Q: The target is a DUF2795 domain-containing protein from Streptosporangium amethystogenes, with this sequence: MRQGRAFSGRHPYENIHRGLVTMADGKLINPALLQRHLRGVDYPKRRNDLIAHVRDECERVNGILRQLPDRDYHSPTEVSKAFGEVARRYLEEVSYPAQREHLVAEATTRGAHQVVVDSLLLIPDREYFGVDAVLVELIELE

The starting design is a 76-residue minibinder: MSDLERLMAKMREAVERGPTADDAYDIWKEAVRLIRKARREGDEKLAQAFKVLLYAFFFKPDDLEEAAREVLEELQ

Here is the predicted structure of the unmutated complex.
Amino acid sequence: MRQGRAFSGRHPYENIHRGLVTMADGKLINPALLQRHLRGVDYPKRRNDLIAHVRDECERVNGILRQLPDRDYHSPTEVSKAFGEVARRYLEEVSYPAQREHLVAEATTRGAHQVVVDSLLLIPDREYFGVDAVLVELIELE
Amino acid sequence: MSDLERLMAKMREAVERGPTADDAYDIWKEAVRLIRKARREGDEKLAQAFKVLLYAFFFKPDDLEEAAREVLEELQ
Repeated sequence: MRQGRAFSGRHPYENIHRGLVTMADGKLINPALLQRHLRGVDYPKRRNDLIAHVRDECERVNGILRQLPDRDYHSPTEVSKAFGEVARRYLEEVSYPAQREHLVAEATTRGAHQVVVDSLLLIPDREYFGVDAVLVELIELE
Repeated sequence: MSDLERLMAKMREAVERGPTADDAYDIWKEAVRLIRKARREGDEKLAQAFKVLLYAFFFKPDDLEEAAREVLEELQ
């Protein structure tokens, strides 16, 4: 099969195109990137006001924001915590230990936003022994 | 002061006053730099310690002091 499965752009999987396309651009489960796009926000803000602040600068960040609970956010910290809660919800029902492949499949089956699925594809390809171990790997994605 | 102690102090100070978006991004950049350094030096325990602290800083800041205690004990 064409080697370009990882590079072919078959759907919004974009891991390889760092210099050409933004496939891994933004490290999308990365809460620091989320905060970078929320610079200048005067809290408190509703979820939709956070989305409006990002505008069309980064659809992947807006994809994550749309998954957050629709409530008032009072600080950058509260947004980051909610971001982590979203990722955890897709992973907490998995039977551990689990391979990365299984985590991706489970998140997809439970309807996780593509941003979450794409981020799981970037963690090391190894066996994981719990949700926290997975989330710890997601925190450093660039 | 070690890189670990410096990062922990920076995290504590930010959490105490409520980190801004800039604080969060700067702390993340520093932590990732330190993780990469530890890996280059073959110190995987230290790399893991930085990752655990970073995870706590963003997702469980109320547990940051407990995370700090745990990583220091693990590095003994």

Where do they meet?

A: Every structure and binding effect here is computed, not measured. The binder's second and third helices cover a mostly helical site. Its nonpolar part includes target Pro31, Ala32, Phe83 and Ile139, and around these lie target Arg36, Arg39, Arg88 and several acidic residues near the chain's end.

Q: With the starting design as the current lead, will L54F and K60E let the binder engage the target more strongly?

A: No, far less strongly, the predictions say. In helix 3, Phe54 keeps leucine's contact with target Ile139 and adds Pro31 and Leu141. Loop residue 60 trades a salt bridge with target Asp132 for one with Arg88. These look reasonable, but binder Trp28 switches hydrogen-bond partners and binder Arg36 loses target Glu142, suggesting a disturbed fit.

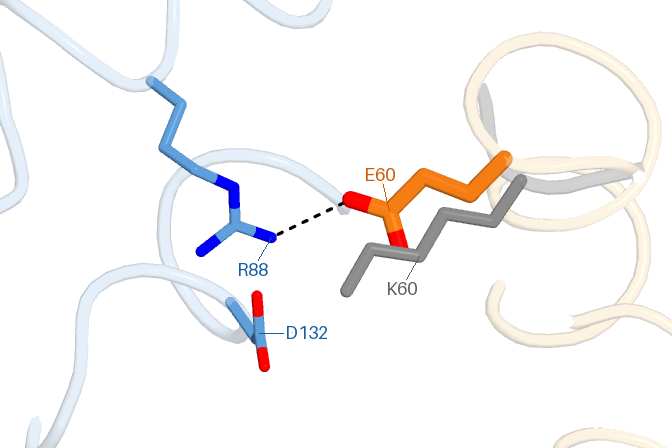
K60E beside target Arg88 and Asp132, with the old side chain gray, the new one orange and target residues blue. Dashes in these pictures mark polar contacts in a single prediction; only those that persist from model to model count as bonds in the text.

Q: Do P19A and F58L leave affinity intact?

A: No, predicted affinity drops. Ala19, in a loop, gains a backbone hydrogen bond to target Thr77. In helix 3, Leu58 retains only target Pro31, whereas phenylalanine also reached Ala32 and Ile139. Lost packing may contribute, but either mutation could be responsible.

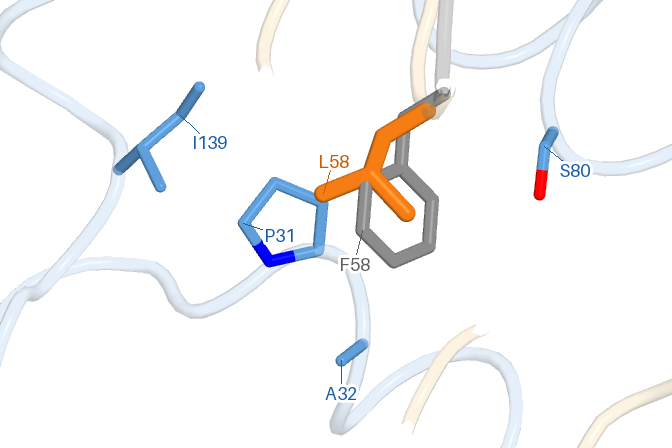
F58L with target Pro31, Ala32, Ser80 and Ile139.

Q: Claim: the candidate with A24Y and K60Y binds about as well as the current lead. True or false?

A: False; it is predicted to bind better. In helix 2, Ala24 touched only target Gln35, while tyrosine also covers Pro76 and Ser80 and hydrogen-bonds to Thr77. Tyr60 gives up lysine's salt bridge but replaces a like-charge encounter with target Arg88 with a hydrogen bond. Either could help, and both carry forward in the new lead.

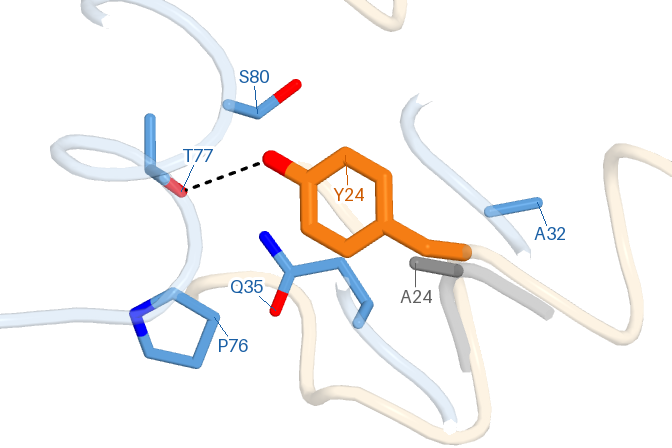
A24Y with target Gln35, Pro76, Thr77 and Ser80.

Q: If L54D were made, would binding suffer?

A: Yes, modelled binding suffers. Leu54 rests against target Ile139, whereas aspartate only grazes Leu141, and the binder shifts position. A short, charged side chain probably makes a poor partner for this greasy surface.

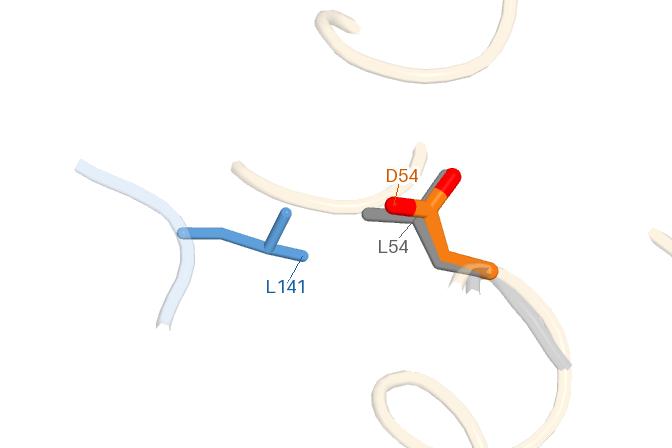
L54D near target Leu141, with the old binder overlaid on the new pose.

Q: Suppose the current lead acquires F58D and F59L. Which way does binding move?

A: Downward, in the predictions. Asp58 keeps target Pro31 but loses Ile139 and a backbone hydrogen bond to Ser80. Leu59 picks up target Ile29 and keeps Gly84, but leaves Pro31, Phe83 and Ile139. Removing both rings likely leaves this nonpolar patch poorly covered.

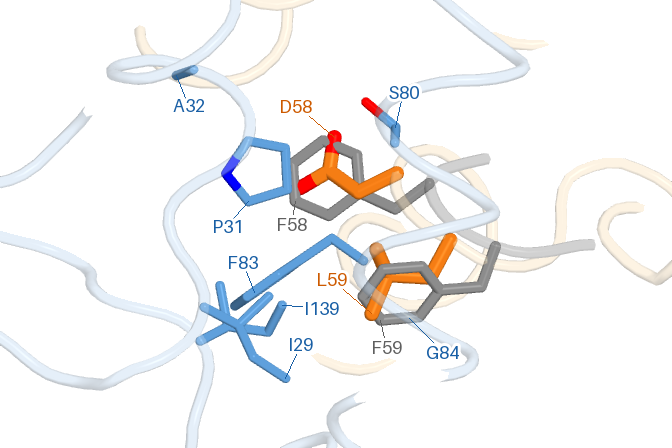
F58D and F59L with target Pro31, Phe83, Gly84 and Ile139.

Q: Does F59Y push affinity up or down?

A: Neither, as modelled, so the lead stays. Tyrosine meets the same target residues as phenylalanine: Pro31, Phe83, Gly84 and Ile139. The ring apparently does the work, and the hydroxyl forms no new hydrogen bond.

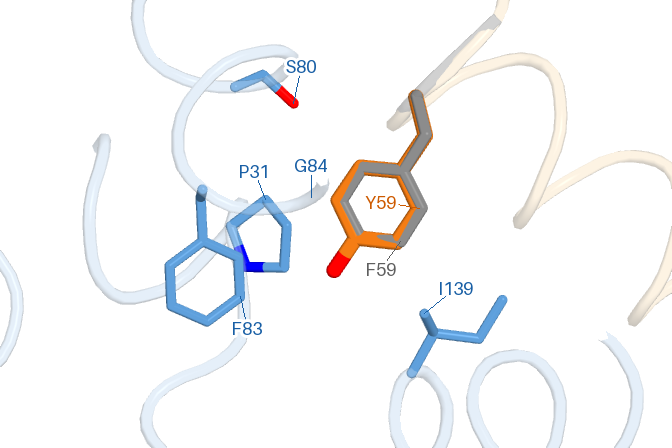
F59Y with target Pro31, Phe83, Gly84 and Ile139.

Q: Will P19I and A21I strengthen the binder's hold?

A: No, a weaker hold is expected. Ile19 scarcely reaches the target, much like proline. In helix 2, Ile21 adds target Pro76 to alanine's contacts with Gln35 and Arg39, but binder Tyr25 and Trp28 lose contacts. The extra bulk may displace the helix, though losing the rigid proline could also matter.

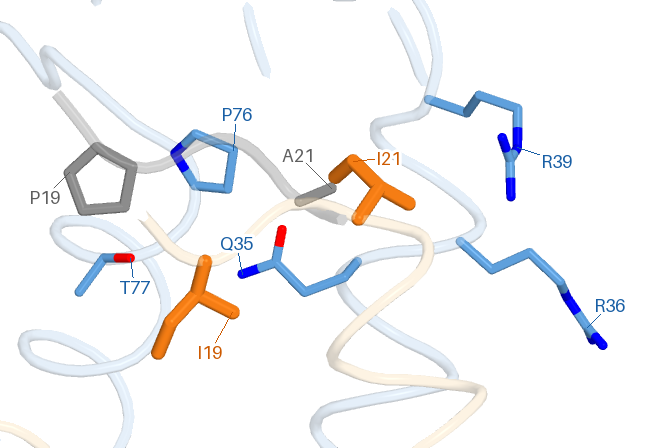
P19I and A21I with target Gln35, Arg39, Pro76 and Thr77.

Q: Does F58L alone preserve affinity?

A: Yes, predicted affinity is about the same, and the lead is unchanged. This time leucine keeps target Pro31, Ile139 and the backbone hydrogen bond to Ser80, so a ring seems unnecessary here. The earlier drop may reflect P19A or the different surrounding sequence.

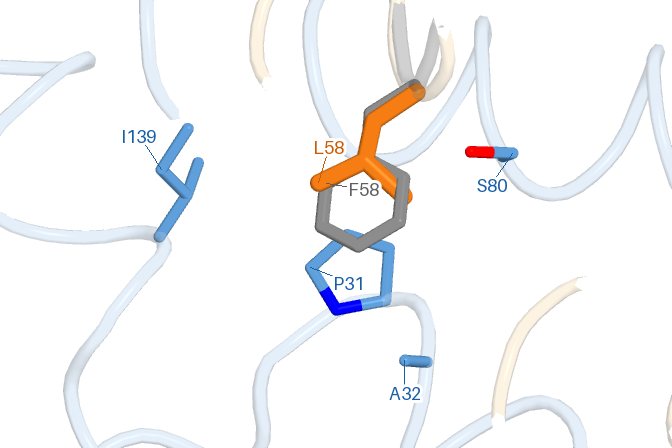
F58L with target Pro31, Ala32, Ser80 and Ile139.

Q: True or false: the Q48R candidate and the current lead bind about equally?

A: False; the candidate is predicted to bind better, and Q48R carries forward. In helix 3, Gln48 only brushes target Val136, and arginine has no lasting contact, so direct contacts don't explain the gain. It may be indirect: binder Lys51 no longer lies near the like-charged target Arg126, and Tyr24 settles against target Thr77.

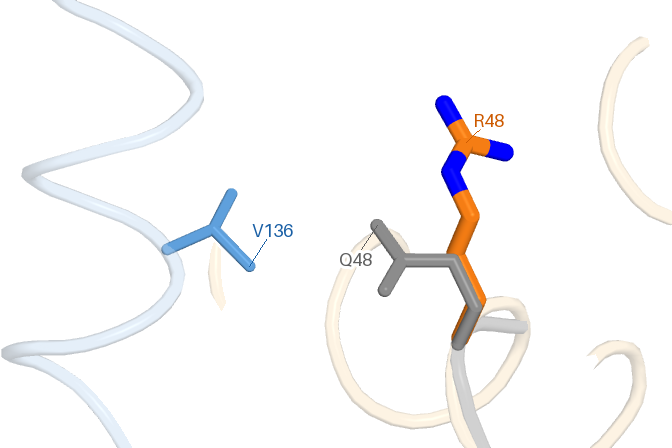
Q48R near target Val136.

Q: Would A21K hurt binding?

A: Yes, severely, by prediction. Ala21 sits against target Gln35 and Arg39, and with lysine there, no reliable bound arrangement emerges. A long, positive side chain beside that arginine could bring both crowding and repulsion.

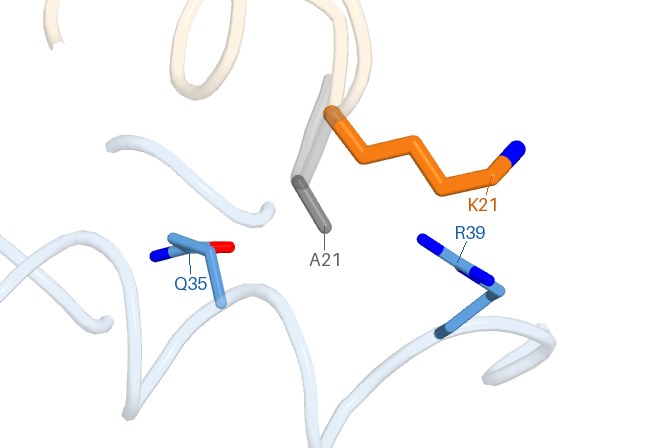
A21K with target Gln35 and Arg39.

Q: If the current lead takes on Y25E, where does binding go?

A: The computed direction is down. In helix 2, Tyr25 lies against target Ala32 and Arg36. Glutamate forms a salt bridge with that arginine but loses the packing, and binder Trp28 loses its hydrogen bond. An exposed charge pair apparently cannot replace the ring.

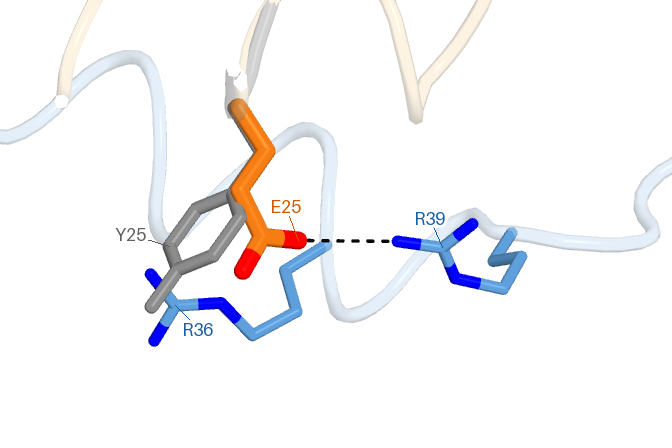
Y25E with target Arg36 and Arg39, with the old binder overlaid on the new pose.

Q: What is your view of D22E with W28Y: affinity up or down?

A: Far down, as predicted. In helix 2, Asp22 forms a salt bridge with target Arg39, which the longer glutamate hardly reaches. Trp28 contacts target Asn30, Ala32 and Glu142 and hydrogen-bonds to the Ile139 backbone, while tyrosine keeps only Ala32. Both losses plausibly count.

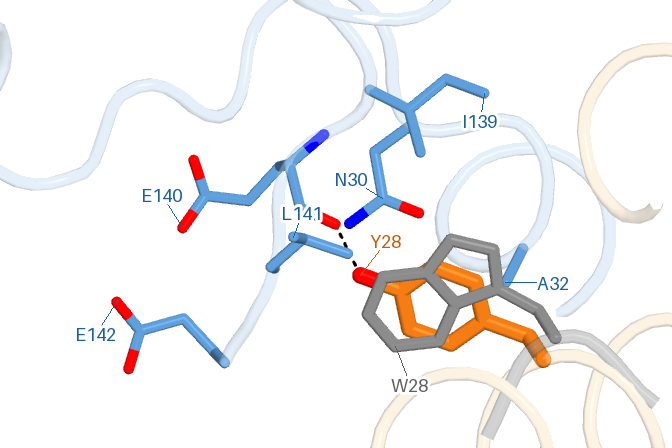
W28Y with target Asn30, Ala32, Ile139 and Glu142.

Q: Will T20S with W28Y give stronger engagement?

A: No, the modelled engagement is far weaker. Loop residue 20 loses only a glancing contact with target Pro76. Tyr28 meets target Ala32 and hydrogen-bonds to Asn30, but again misses Glu142 and the Ile139 backbone. The new bond seems a poor substitute.

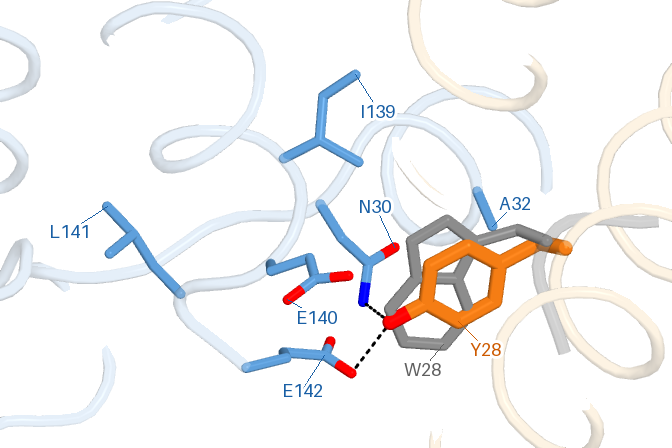
W28Y with target Asn30, Ala32, Ile139 and Glu142.

Q: Does affinity survive W28Y with V52I intact?

A: No, it is predicted to fall. Position 52, in helix 3, has no steady target contact either way, and Tyr28 keeps only target Ala32. W28Y never appears alone, but three losses with different partners suggest that tryptophan's broad ring and NH donor matter.

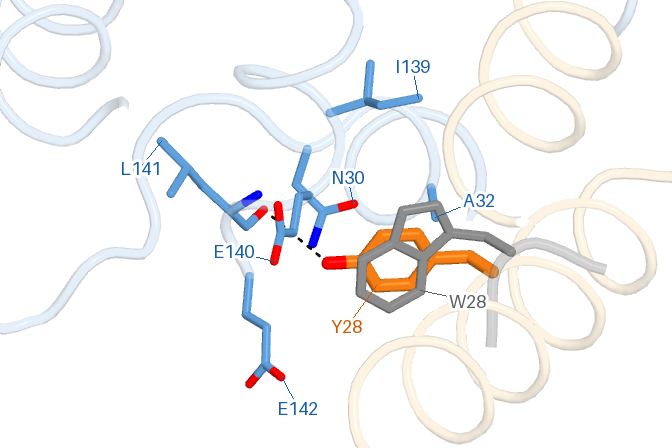
W28Y with target Asn30, Ala32, Ile139 and Glu142.

Q: Claim: the T20S and Y24L candidate roughly matches the current lead. True or false?

A: False; its predicted binding is worse. Ser20 grazes target Pro76 as threonine did. Leu24 retains target Gln35 and Pro76 but loses Ser80 and Thr77, including the hydrogen bond. Leucine's shorter reach and missing hydroxyl are the likelier cause.

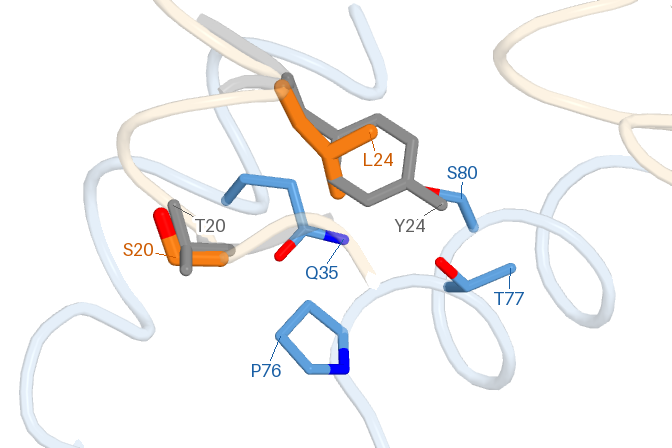
T20S and Y24L with target Gln35, Pro76, Thr77 and Ser80.

Q: Would binding suffer with A21L and Y24F?

A: Yes, the predicted loss is large, with no dependable placement of the binder. Phenylalanine cannot make Tyr24's hydrogen bond to target Thr77, and leucine adds bulk beside target Gln35 and Arg39. The blame cannot be divided, but every candidate enlarging Ala21 fares worse.

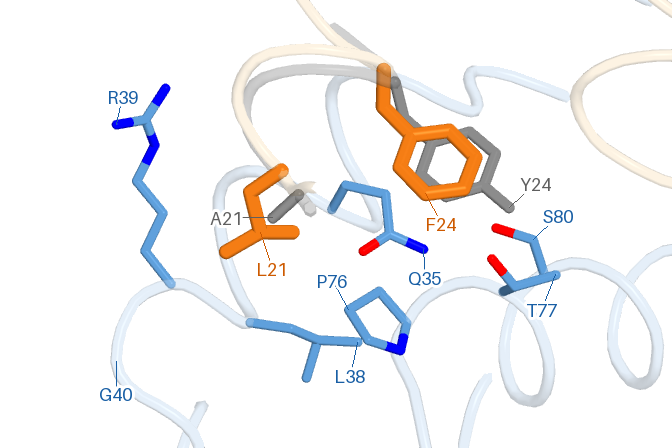
A21L and Y24F with target Gln35, Arg39, Pro76 and Thr77.

Q: Imagine the current lead with Y24N and Y25Q. Which way does binding move?

A: Sharply downward in the predictions. Of tyrosine's partners, Asn24 keeps only target Gln35. Gln25 replaces packing with hydrogen bonds to target Arg36 and the Ala32 backbone, and the binder shifts. Small amides probably cannot supply the surface of two rings.

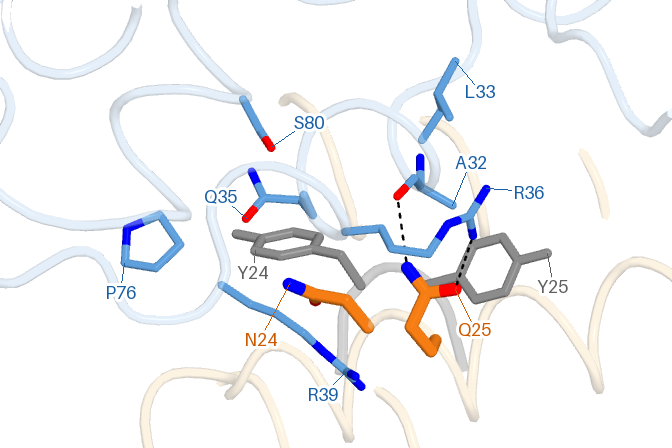
Y24N and Y25Q with target Ala32, Gln35, Arg36 and Pro76.

Q: Do K51A and Y55A raise or lower affinity?

A: They lower predicted affinity greatly. In helix 3, Ala51 still touches target Val136 but loses lysine's salt bridge to Glu137. Tyr55 hydrogen-bonds to target Arg88 and Asp132 and lies against Leu135 and Val136, whereas alanine merely skims Ile139. Polar and nonpolar contacts vanish together, so each residue's share is unknown.

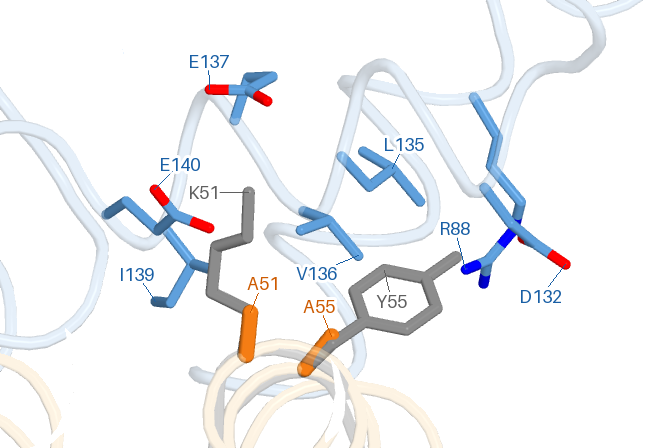
K51A and Y55A with target Arg88, Asp132, Leu135, Val136 and Glu137.

Q: Which design comes out best overall?

A: The one carrying A24Y, Q48R and K60Y, which is predicted to bind far better than the start, with a confidently modelled interface: MSDLERLMAKMREAVERGPTADDYYDIWKEAVRLIRKARREGDEKLARAFKVLLYAFFFYPDDLEEAAREVLEELQ

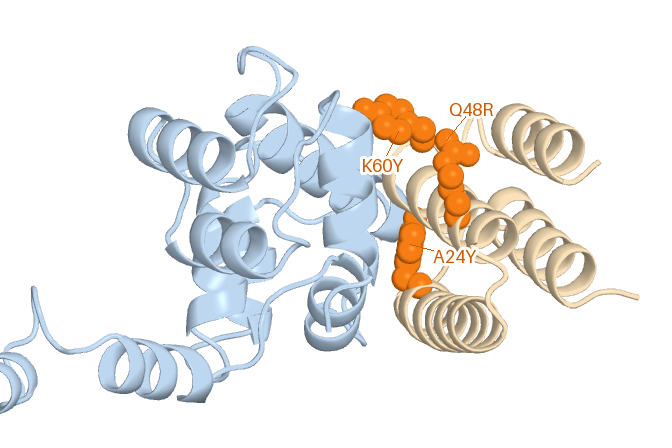
The final complex, with the target pale blue, the binder pale orange and side chains that differ from the start as orange spheres.

Q: What does this target want from a binder?

A: The predictions favor nonpolar cover over target Pro31 and Ile139: leucine at binder position 54, phenylalanine or leucine at 58, and phenylalanine or tyrosine at 59. They also favor rings that both pack and hydrogen-bond, namely Tyr24 toward target Thr77, Trp28 toward the Ile139 backbone, and Tyr55 toward Arg88 and Asp132, although these preferences come from paired mutations. Tyr25 supplies further packing, and Tyr60 hydrogen-bonds to target Arg88.

Around this core, the best design pairs binder Asp22, Arg36, Arg39 and Lys51 with target Arg39, Glu142, Glu140 and Glu137, respectively. Arginine is favored at binder position 48, for no clear reason.

The predictions argue against enlarging binder Ala21, putting acidic side chains on the nonpolar patch, or trading the rings at 24, 25, 28 and 55 for smaller side chains, even when a new salt bridge or hydrogen bond appears.